# Side-chain replacements in a minibinder against the AGD2 BAR domain

The starting design was a helical minibinder of 63 residues, modelled with its second and third helices lying against the helices of its target, the BAR domain of the ADP-ribosylation factor GTPase-activating protein AGD2 from Arabidopsis thaliana.

Target sequence: AGFINLEDSPMFQKQVFSLEGTSDELKDRCQKLYKGVKKFMGALGEASTGVSAFADSLEEFGAGHDDPVSVSIGGPVISKFINTLRELSSYKEFLRSQVEHVLLERLTNFMTVDLQEAKESRRRFDKAVHSYDQAREKFVSLKKNTRGDIVAELEEDLENSKSAFEKSRFNLVNSLMTIEAKKKYEFLESISAIMDSHFKYFKLGYDLLSQLEPYIHQVLTYAQQ

Starting design: SIAEEVEKMNYLEASDVLIELVEKLQKKEDATEEDHKIARENMMKVAKGEDIKKSAKEILKLF

Folding the sequences together gives this model.
Amino acid sequence: AGFINLEDSPMFQKQVFSLEGTSDELKDRCQKLYKGVKKFMGALGEASTGVSAFADSLEEFGAGHDDPVSVSIGGPVISKFINTLRELSSYKEFLRSQVEHVLLERLTNFMTVDLQEAKESRRRFDKAVHSYDQAREKFVSLKKNTRGDIVAELEEDLENSKSAFEKSRFNLVNSLMTIEAKKKYEFLESISAIMDSHFKYFKLGYDLLSQLEPYIHQVLTYAQQ
Amino acid sequence: SIAEEVEKMNYLEASDVLIELVEKLQKKEDATEEDHKIARENMMKVAKGEDIKKSAKEILKLF
């Protein structure tokens, strides 16, 4: 039994084979992308935690310095630096969660739902092909004088197995077309949204840090005296 | 109302609103340190898996 029986055109068989080859390659690429995304999210989370820990340690260090000059000039400025670090930590953690929600979850659903459905549809199709081939062989093998009720039963079996084959073929093609459609639209959308998320993240960070410049200048001016 | 519109949004739309509100809060001259703390805490709640729409609406109350 072959991939598709004699009733399917060579062009159709070639199109289905091409779609499946594309889907197999896409599965491998999606798995590699998933690992890269997980690594990126892990790095963002670790960096966010690190920034927060730095802010905490800086606050703890400052708590032991009570001389009047440090308190009058350095204390308020250090407090601003600490708060800025905490804001930056929150922005970074939010970016990590956007990567998770926009890309990782979509990628996971694509791999566990769409790619898996295509795999299961192929299995069901292969079984239906086998059953149909068997029914065809039985029918072709009928002897000339076989009883009419036996012939009718085999004709019904052949018709039922052909219907099941046709349904399974439709389901396989639909699952492959769904993968192609989602590949073209959803991944481009997701990557574009992630780049936009990065743009907004850096803009928030830049604007926040730009507000620190007067406080930095205040400290540097005092240090020169 | 903006709060009613946020309730109808998907994650990306609500995320865009939340970021915009944080940006506007940065530029709001009468915003207090408590306002900024509330906004930061709500961003962290979303990052930990809490409802982004609820957090966006909480930040909206600061205006």
């Amino acid at each position: 039994a072959g991939f598709i029986n004699l009733e399917d055109s060579p062009m159709f068989q070639k199109q289905v084979f091409s779609l499946e080859g594309t889907s197999d390659e896409l599965k491998d690429r999606c798995q590699k992308l998933y690992k890269g995304v997980k690594k990126f999210m892990g790095a963002l989370g670790e960096a966010s935690t690190g920034v927060s820990a730095f802010a905490d340690s800086l606050e703890e260090f400052g708590a032991g310095h009570d001389d009047p000059v440090s308190v009058s000039i350095g204390g308020p400025v250090i407090s601003k630096f600490i708060n800025t670090l905490r804001e930056l930590s929150s922005y970074k953690e939010f970016l990590r969660s956007q990567v998770e929600h926009v890309l990782l979850e979509r990628l996971t659903n694509f791999m566990t739902v769409d790619l898996q459905e295509a795999k299961e549809s192929r299995r069901r199709f292969d079984k239906a092909v086998h059953s149909y081939d068997q029914a065809r062989e039985k029918f072709v093998s009928l002897k000339k004088n076989t009883r009419g009720d036996i012939v009718a039963e085999l004709e019904e079996d052949l018709e039922n197995s052909k219907s099941a084959f046709e349904k399974s073929r439709f389901n396989l093609v639909n699952s492959l077309m769904t993968i192609e459609a989602k590949k073209k639209y959803e991944f481009l959308e997701s990557i574009s949204a992630i780049m936009d998320s990065h743009f907004k993240y850096f803009k928030l960070g830049y604007d926040l840090l730009s507000q620190l410049e007067p406080y930095i200048h205040q400290v540097l001016t005092y240090a020169q005296q | 109302s903006i709060a009613e519109e946020v309730e109808k949004m998907n994650y990306l739309e609500a995320s865009d609103v939340l970021i915009e509100l944080v940006e506007k809060l940065q530029k709001k001259e009468d915003a207090t340190e408590e306002d900024h703390k509330i906004a930061r805490e709500n961003m962290m709640k979303v990052a930990k898996g809490e409802d982004i729409k609820k957090s966006a609406k909480e930040i909206l109350k600061l205006f």

All structures and binding changes described here were computed rather than measured.

Binder residues Leu18, Ile19, Met43, Val46 and Ile52 gathered around target Phe94, while binder Val22 and Met43 rested on target Tyr91. Beside this nonpolar patch, binder Ser15 and Gln26 formed hydrogen bonds, and binder Asp16 and Glu23 formed salt bridges with target Lys200 and Lys203, respectively. Each mutant of the binder was made from, and compared with, the best design so far, termed the baseline.

## Ala47Asn

Ala47, in binder helix 3, touched target Glu93 and made a backbone hydrogen bond to target Arg96. With asparagine in its place, predicted binding dropped slightly, and the baseline was kept. The mutant could not be placed reliably on the target, so crowding by the larger side chain was only a possible explanation.

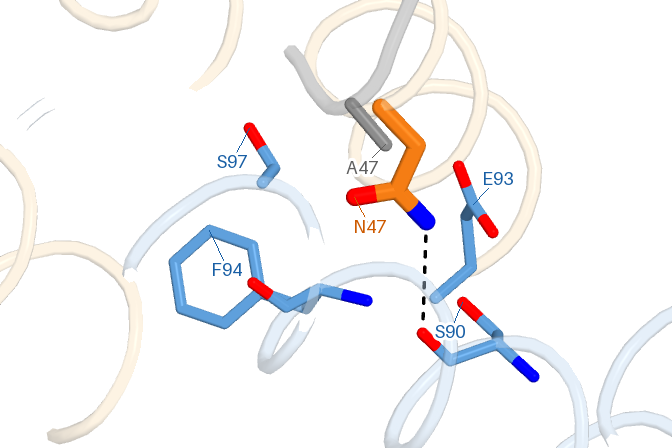
Ala47Asn, with the old side chain in gray, the new one in orange, and target Ser90, Glu93, Phe94 and Ser97 in blue. The close-ups each come from a single predicted structure, whose polar contacts are dashed; the discussion ignores those that don't recur across predictions.

## Ile19Thr

Ile19, in binder helix 2, lay against target Phe94, Lys200 and Leu204. The binder bearing the smaller, more polar threonine was predicted to perform about like the baseline and was not adopted. Its pose was uncertain, but the result suggested that isoleucine was not essential here.

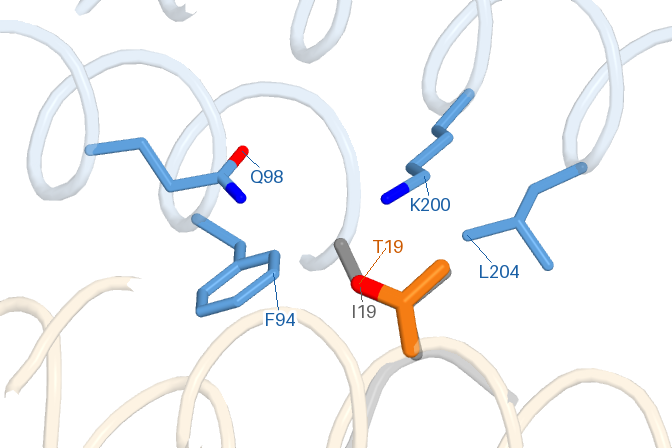
Ile19Thr beside target Phe94, Gln98, Lys200 and Leu204.

## His36Arg/Met43Ile/Ala47Gly

Three replacements were combined in helix 3, where His36 had grazed target Glu87, Met43 had contacted target Tyr91 and Phe94, and Ala47 had met target Glu93 and Arg96. Following these replacements, predicted binding was greatly enhanced, and the mutant became the baseline.

Arg36 still only brushed target Glu87. Ile43 sat against target Ser90 and Phe94, while Gly47 kept the backbone hydrogen bond but no longer touched target Glu93. Elsewhere, binder Tyr11 gained a hydrogen bond to target Ser97 and contact with target Gln98, binder Met44 reached target Ser89, and binder Arg40 left target Ser90. Shorter residues at positions 43 and 47 may have let the helices settle better, although this mutant could not separate the three effects.

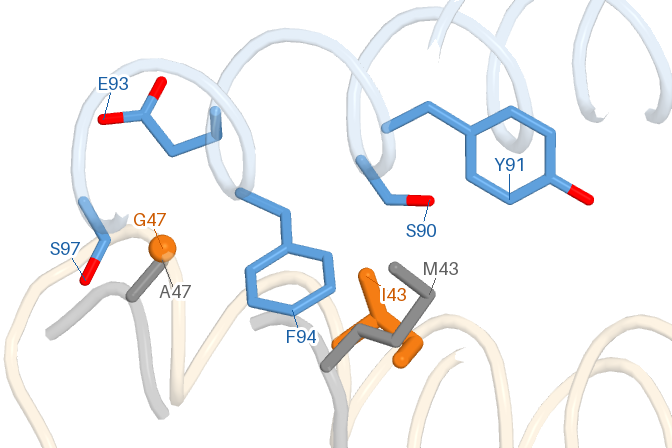
Met43Ile and Ala47Gly with target Ser90, Tyr91, Glu93, Phe94 and Ser97.

## Arg40Gln

Arg40, in helix 3, lay along target Arg86 and Glu87 and formed a salt bridge with the latter. With glutamine there, predicted binding rose, and the replacement was carried forward. Gln40 touched both target residues without the salt bridge. A neutral amide may have suited this mixed-charge surface by avoiding repulsion from target Arg86.

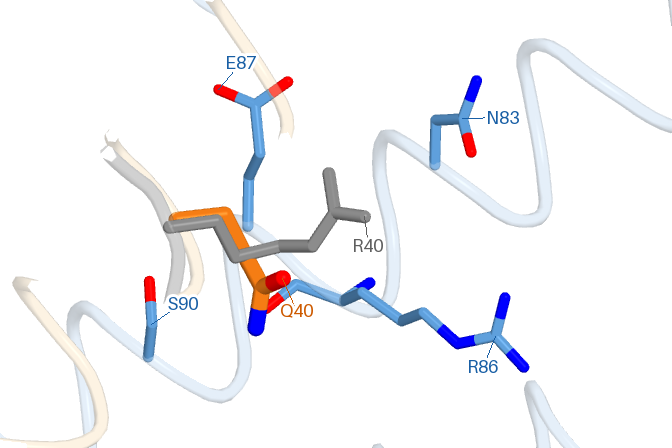
Arg40Gln near target Asn83, Arg86, Glu87 and Ser90.

## Ile43Met

Ile43, in contact with target Ser90 and Phe94, was returned to methionine. The binder bearing this reversion probably underperformed the baseline in the predictions, so isoleucine stayed.

Met43 kept both contacts and added target Tyr91, and binder Glu33 gained a hydrogen bond to target Ser79. However, binder Val22 lost contact with target Leu204, and binder Val46 lost a backbone hydrogen bond to target Ser97. The longer side chain may have disturbed the surrounding fit, tentatively giving Ile43 a share in the earlier gain.

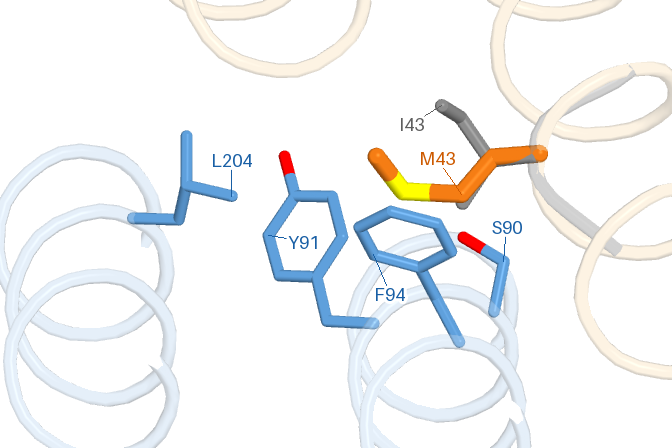
Ile43Met with target Ser90, Tyr91, Phe94 and Leu204.

## Gln40Tyr/Ile43Asn/Met44His

Along helix 3, Gln40 had contacted target Arg86 and Glu87, Ile43 target Ser90 and Phe94, and Met44 target Ser89, Ser90 and Glu93. Following their replacement, computed binding was greatly reduced, and the mutant was set aside. No dependable pose emerged. Placing polar asparagine beside target Phe94 was one plausible cost, but either new ring could also have contributed.

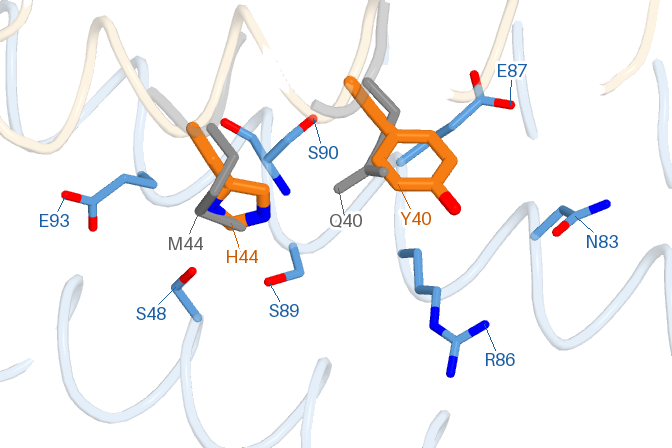
Gln40Tyr and Met44His with target residues including Arg86, Glu87, Ser89, Ser90 and Glu93.

## Gly47Leu

Gly47 engaged target Arg96 through a backbone hydrogen bond. With leucine at this position, predicted binding dropped sharply, and glycine was retained. The mutant's contacts could not be assigned with confidence. Together with the asparagine result, the loss suggested that helix 3 passed too close to the target here to accommodate much side chain.

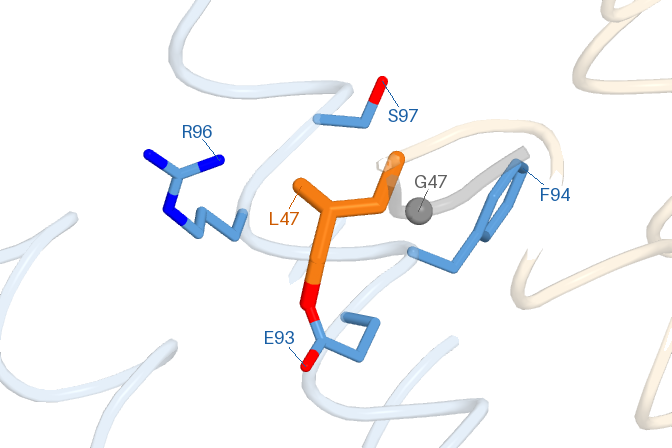
Gly47Leu beside target Glu93, Phe94, Arg96 and Ser97.

## Ile19Tyr

Ile19, still against target Phe94, Lys200 and Leu204, was replaced by tyrosine. The resulting binder was predicted to perform much like the baseline, which was kept.

Tyr19 preserved those contacts, touched target Gln98, and hydrogen-bonded to both that residue and the backbone of target Ser197. Binder Glu23 also came close to the like-charged target Asp207. That repulsion, or the cost of burying a hydroxyl group, may have offset the added bonds.

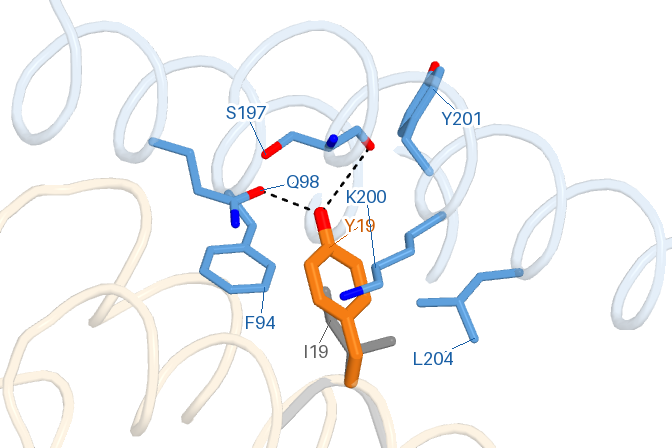
Ile19Tyr among target Phe94, Gln98, Ser197, Lys200, Tyr201 and Leu204.

## Leu12Arg

Leu12, in helix 2, made a nonpolar contact with target Val102. Following its replacement by arginine, predicted binding was enhanced, and this mutant became the baseline. Arg12 formed a salt bridge with target Glu189 and lay against target Ala193, while binder Ser15 gained contact with target Phe94. The long, positive side chain probably helped by reaching an acidic partner that leucine could not use.

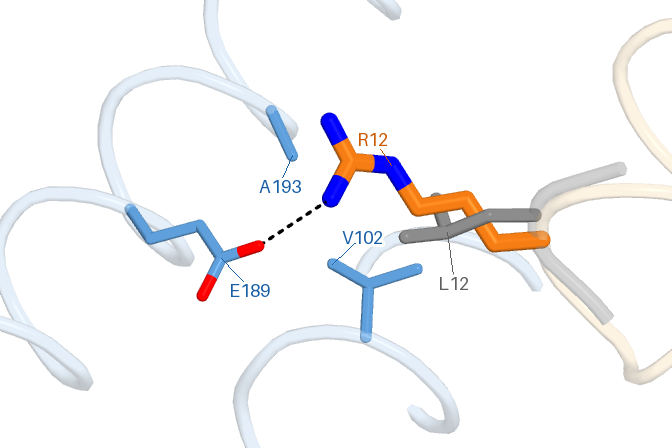
Leu12Arg with target Val102, Glu189 and Ala193.

## Gln26Leu

Gln26, in helix 2, hydrogen-bonded to target Tyr91 and the backbone of target Leu204, and its own backbone bonded to target Gln211. With leucine substituted, modelled binding fell steeply, so glutamine remained.

Leu26 kept the bond to target Gln211 and touched target Leu208, but could make neither side-chain hydrogen bond. Binder Arg12 met target Val102 and approached the like-charged target Arg106, binder Glu23 touched target Leu204, and binder Ser15 lost target Phe94. The amide appeared to provide an anchor that nonpolar packing could not replace.

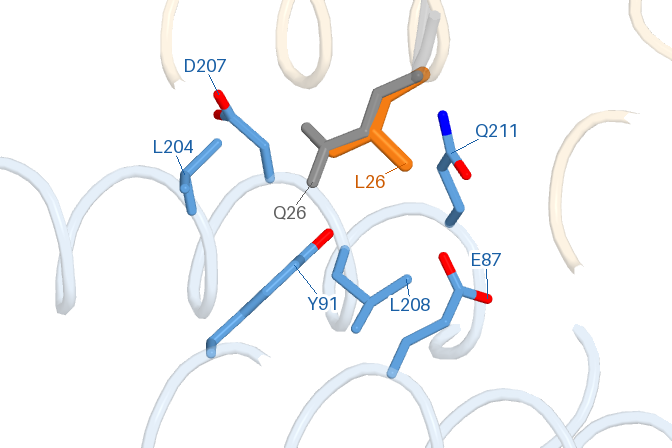
Gln26Leu among target Glu87, Tyr91, Leu204, Asp207, Leu208 and Gln211.

## Ile19His/Val22Glu/Val46Ser

Ile19 had touched target Phe94, Lys200 and Leu204, and Val22 target Tyr91 and Leu204. Val46, in helix 3, had contacted target Phe94 and bonded through its backbone to target Ser97. The binder bearing all three replacements was predicted to fall far short of the baseline and was discarded. Its position on the target was unresolved. Adding polarity and charge to the nonpolar patch was a likely cause, though no single replacement could be blamed.

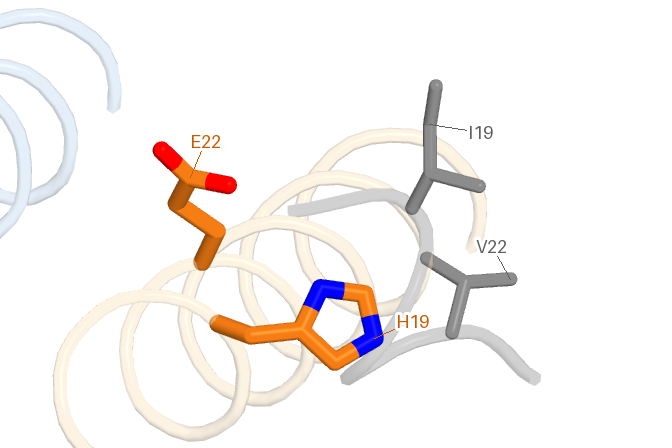
Ile19His and Val22Glu, with the old binder laid onto the new pose and no target residue near enough to draw.

## Ser15His

Ser15, in helix 2, touched target Phe94 and hydrogen-bonded to target Gln98. Following its replacement by histidine, predicted binding was strongly reduced, and serine was kept. No reliable arrangement was obtained, but an imidazole ring may have been too large for a site that suited a small hydroxyl group.

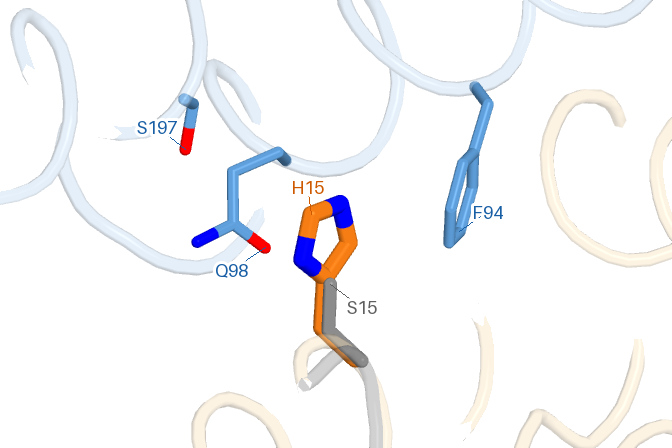
Ser15His beside target Phe94, Gln98 and Ser197.

## Ser15Thr/Gln40Arg/Gly47Leu

Ser15 had engaged target Phe94 and Gln98, Gln40 target Arg86 and Glu87, and Gly47 target Arg96. With all three replaced, computed binding dropped markedly, and the baseline stood. The new contacts were uncertain. Leu47 alone had been very unfavorable and Arg40 had fared worse than glutamine, so the loss revealed little about threonine at position 15.

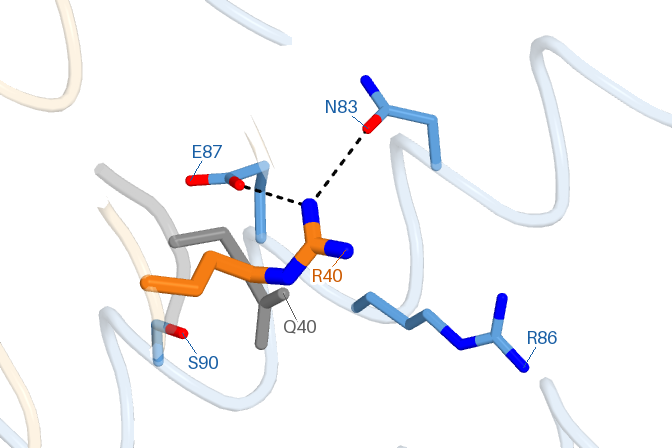
Gln40Arg near target Asn83, Arg86, Glu87 and Ser90.

## Ile19Glu/Val22Phe/Gln40Glu

Ile19 and Val22 had together covered target Tyr91, Phe94, Lys200 and Leu204, while Gln40 had adjoined target Arg86 and Glu87. The binder bearing these replacements was predicted to underperform the baseline by a wide margin and was not retained. Without a trustworthy pose, the cause remained open. Buried charge at position 19, excess bulk at 22, and repulsion between Glu40 and target Glu87 were all possible.

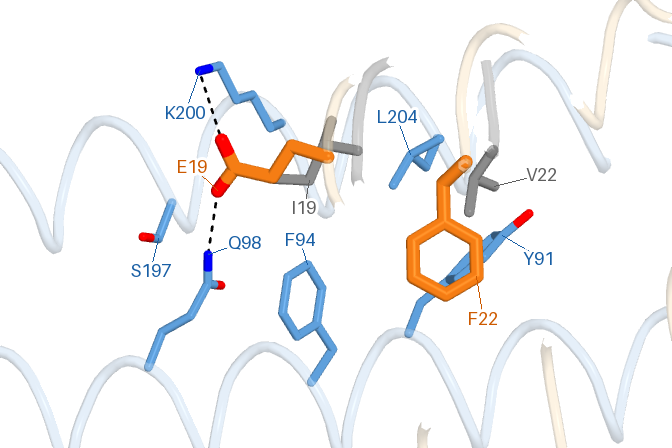
Ile19Glu and Val22Phe with target Tyr91, Phe94, Gln98, Ser197, Lys200 and Leu204.

## Final design: Leu12Arg/His36Arg/Arg40Gln/Met43Ile/Ala47Gly

The best design was the baseline established by Leu12Arg. It was predicted to bind far better than the starting design, with a confidently modelled interface.

Final sequence: SIAEEVEKMNYREASDVLIELVEKLQKKEDATEEDRKIAQENIMKVGKGEDIKKSAKEILKLF

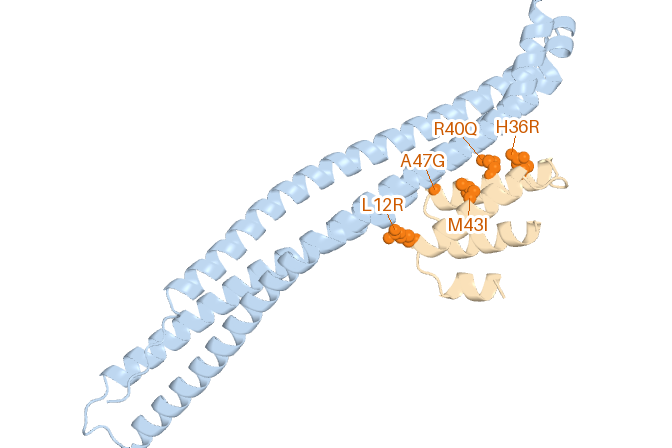
The final complex, with the target in pale blue, the binder in pale orange, and side chains that differ from the start as orange spheres.

The predictions favored a nonpolar center, with binder Leu18, Ile19, Val22, Ile43 and Val46 covering target Tyr91, Phe94 and Leu204. Isoleucine was probably preferable to methionine at position 43, whereas position 19 accepted threonine or tyrosine without benefit. Close by, the preferred binder residues were glycine at 47, a small serine at 15 and a hydrogen-bonding glutamine at 26.

At the edges, the predictions favored arginine at binder position 12, facing target Glu189, and neutral glutamine at 40, facing target Arg86 and Glu87. In the final model, binder Asp16, Glu23, Arg36 and Lys48 also formed salt bridges with target Lys200, Lys203, Glu87 and Glu93, respectively, although none was tested alone. The predictions argued against bulk at binder positions 15 and 47, loss of the amide at 26, and combined replacements that brought polar or charged groups into the nonpolar center.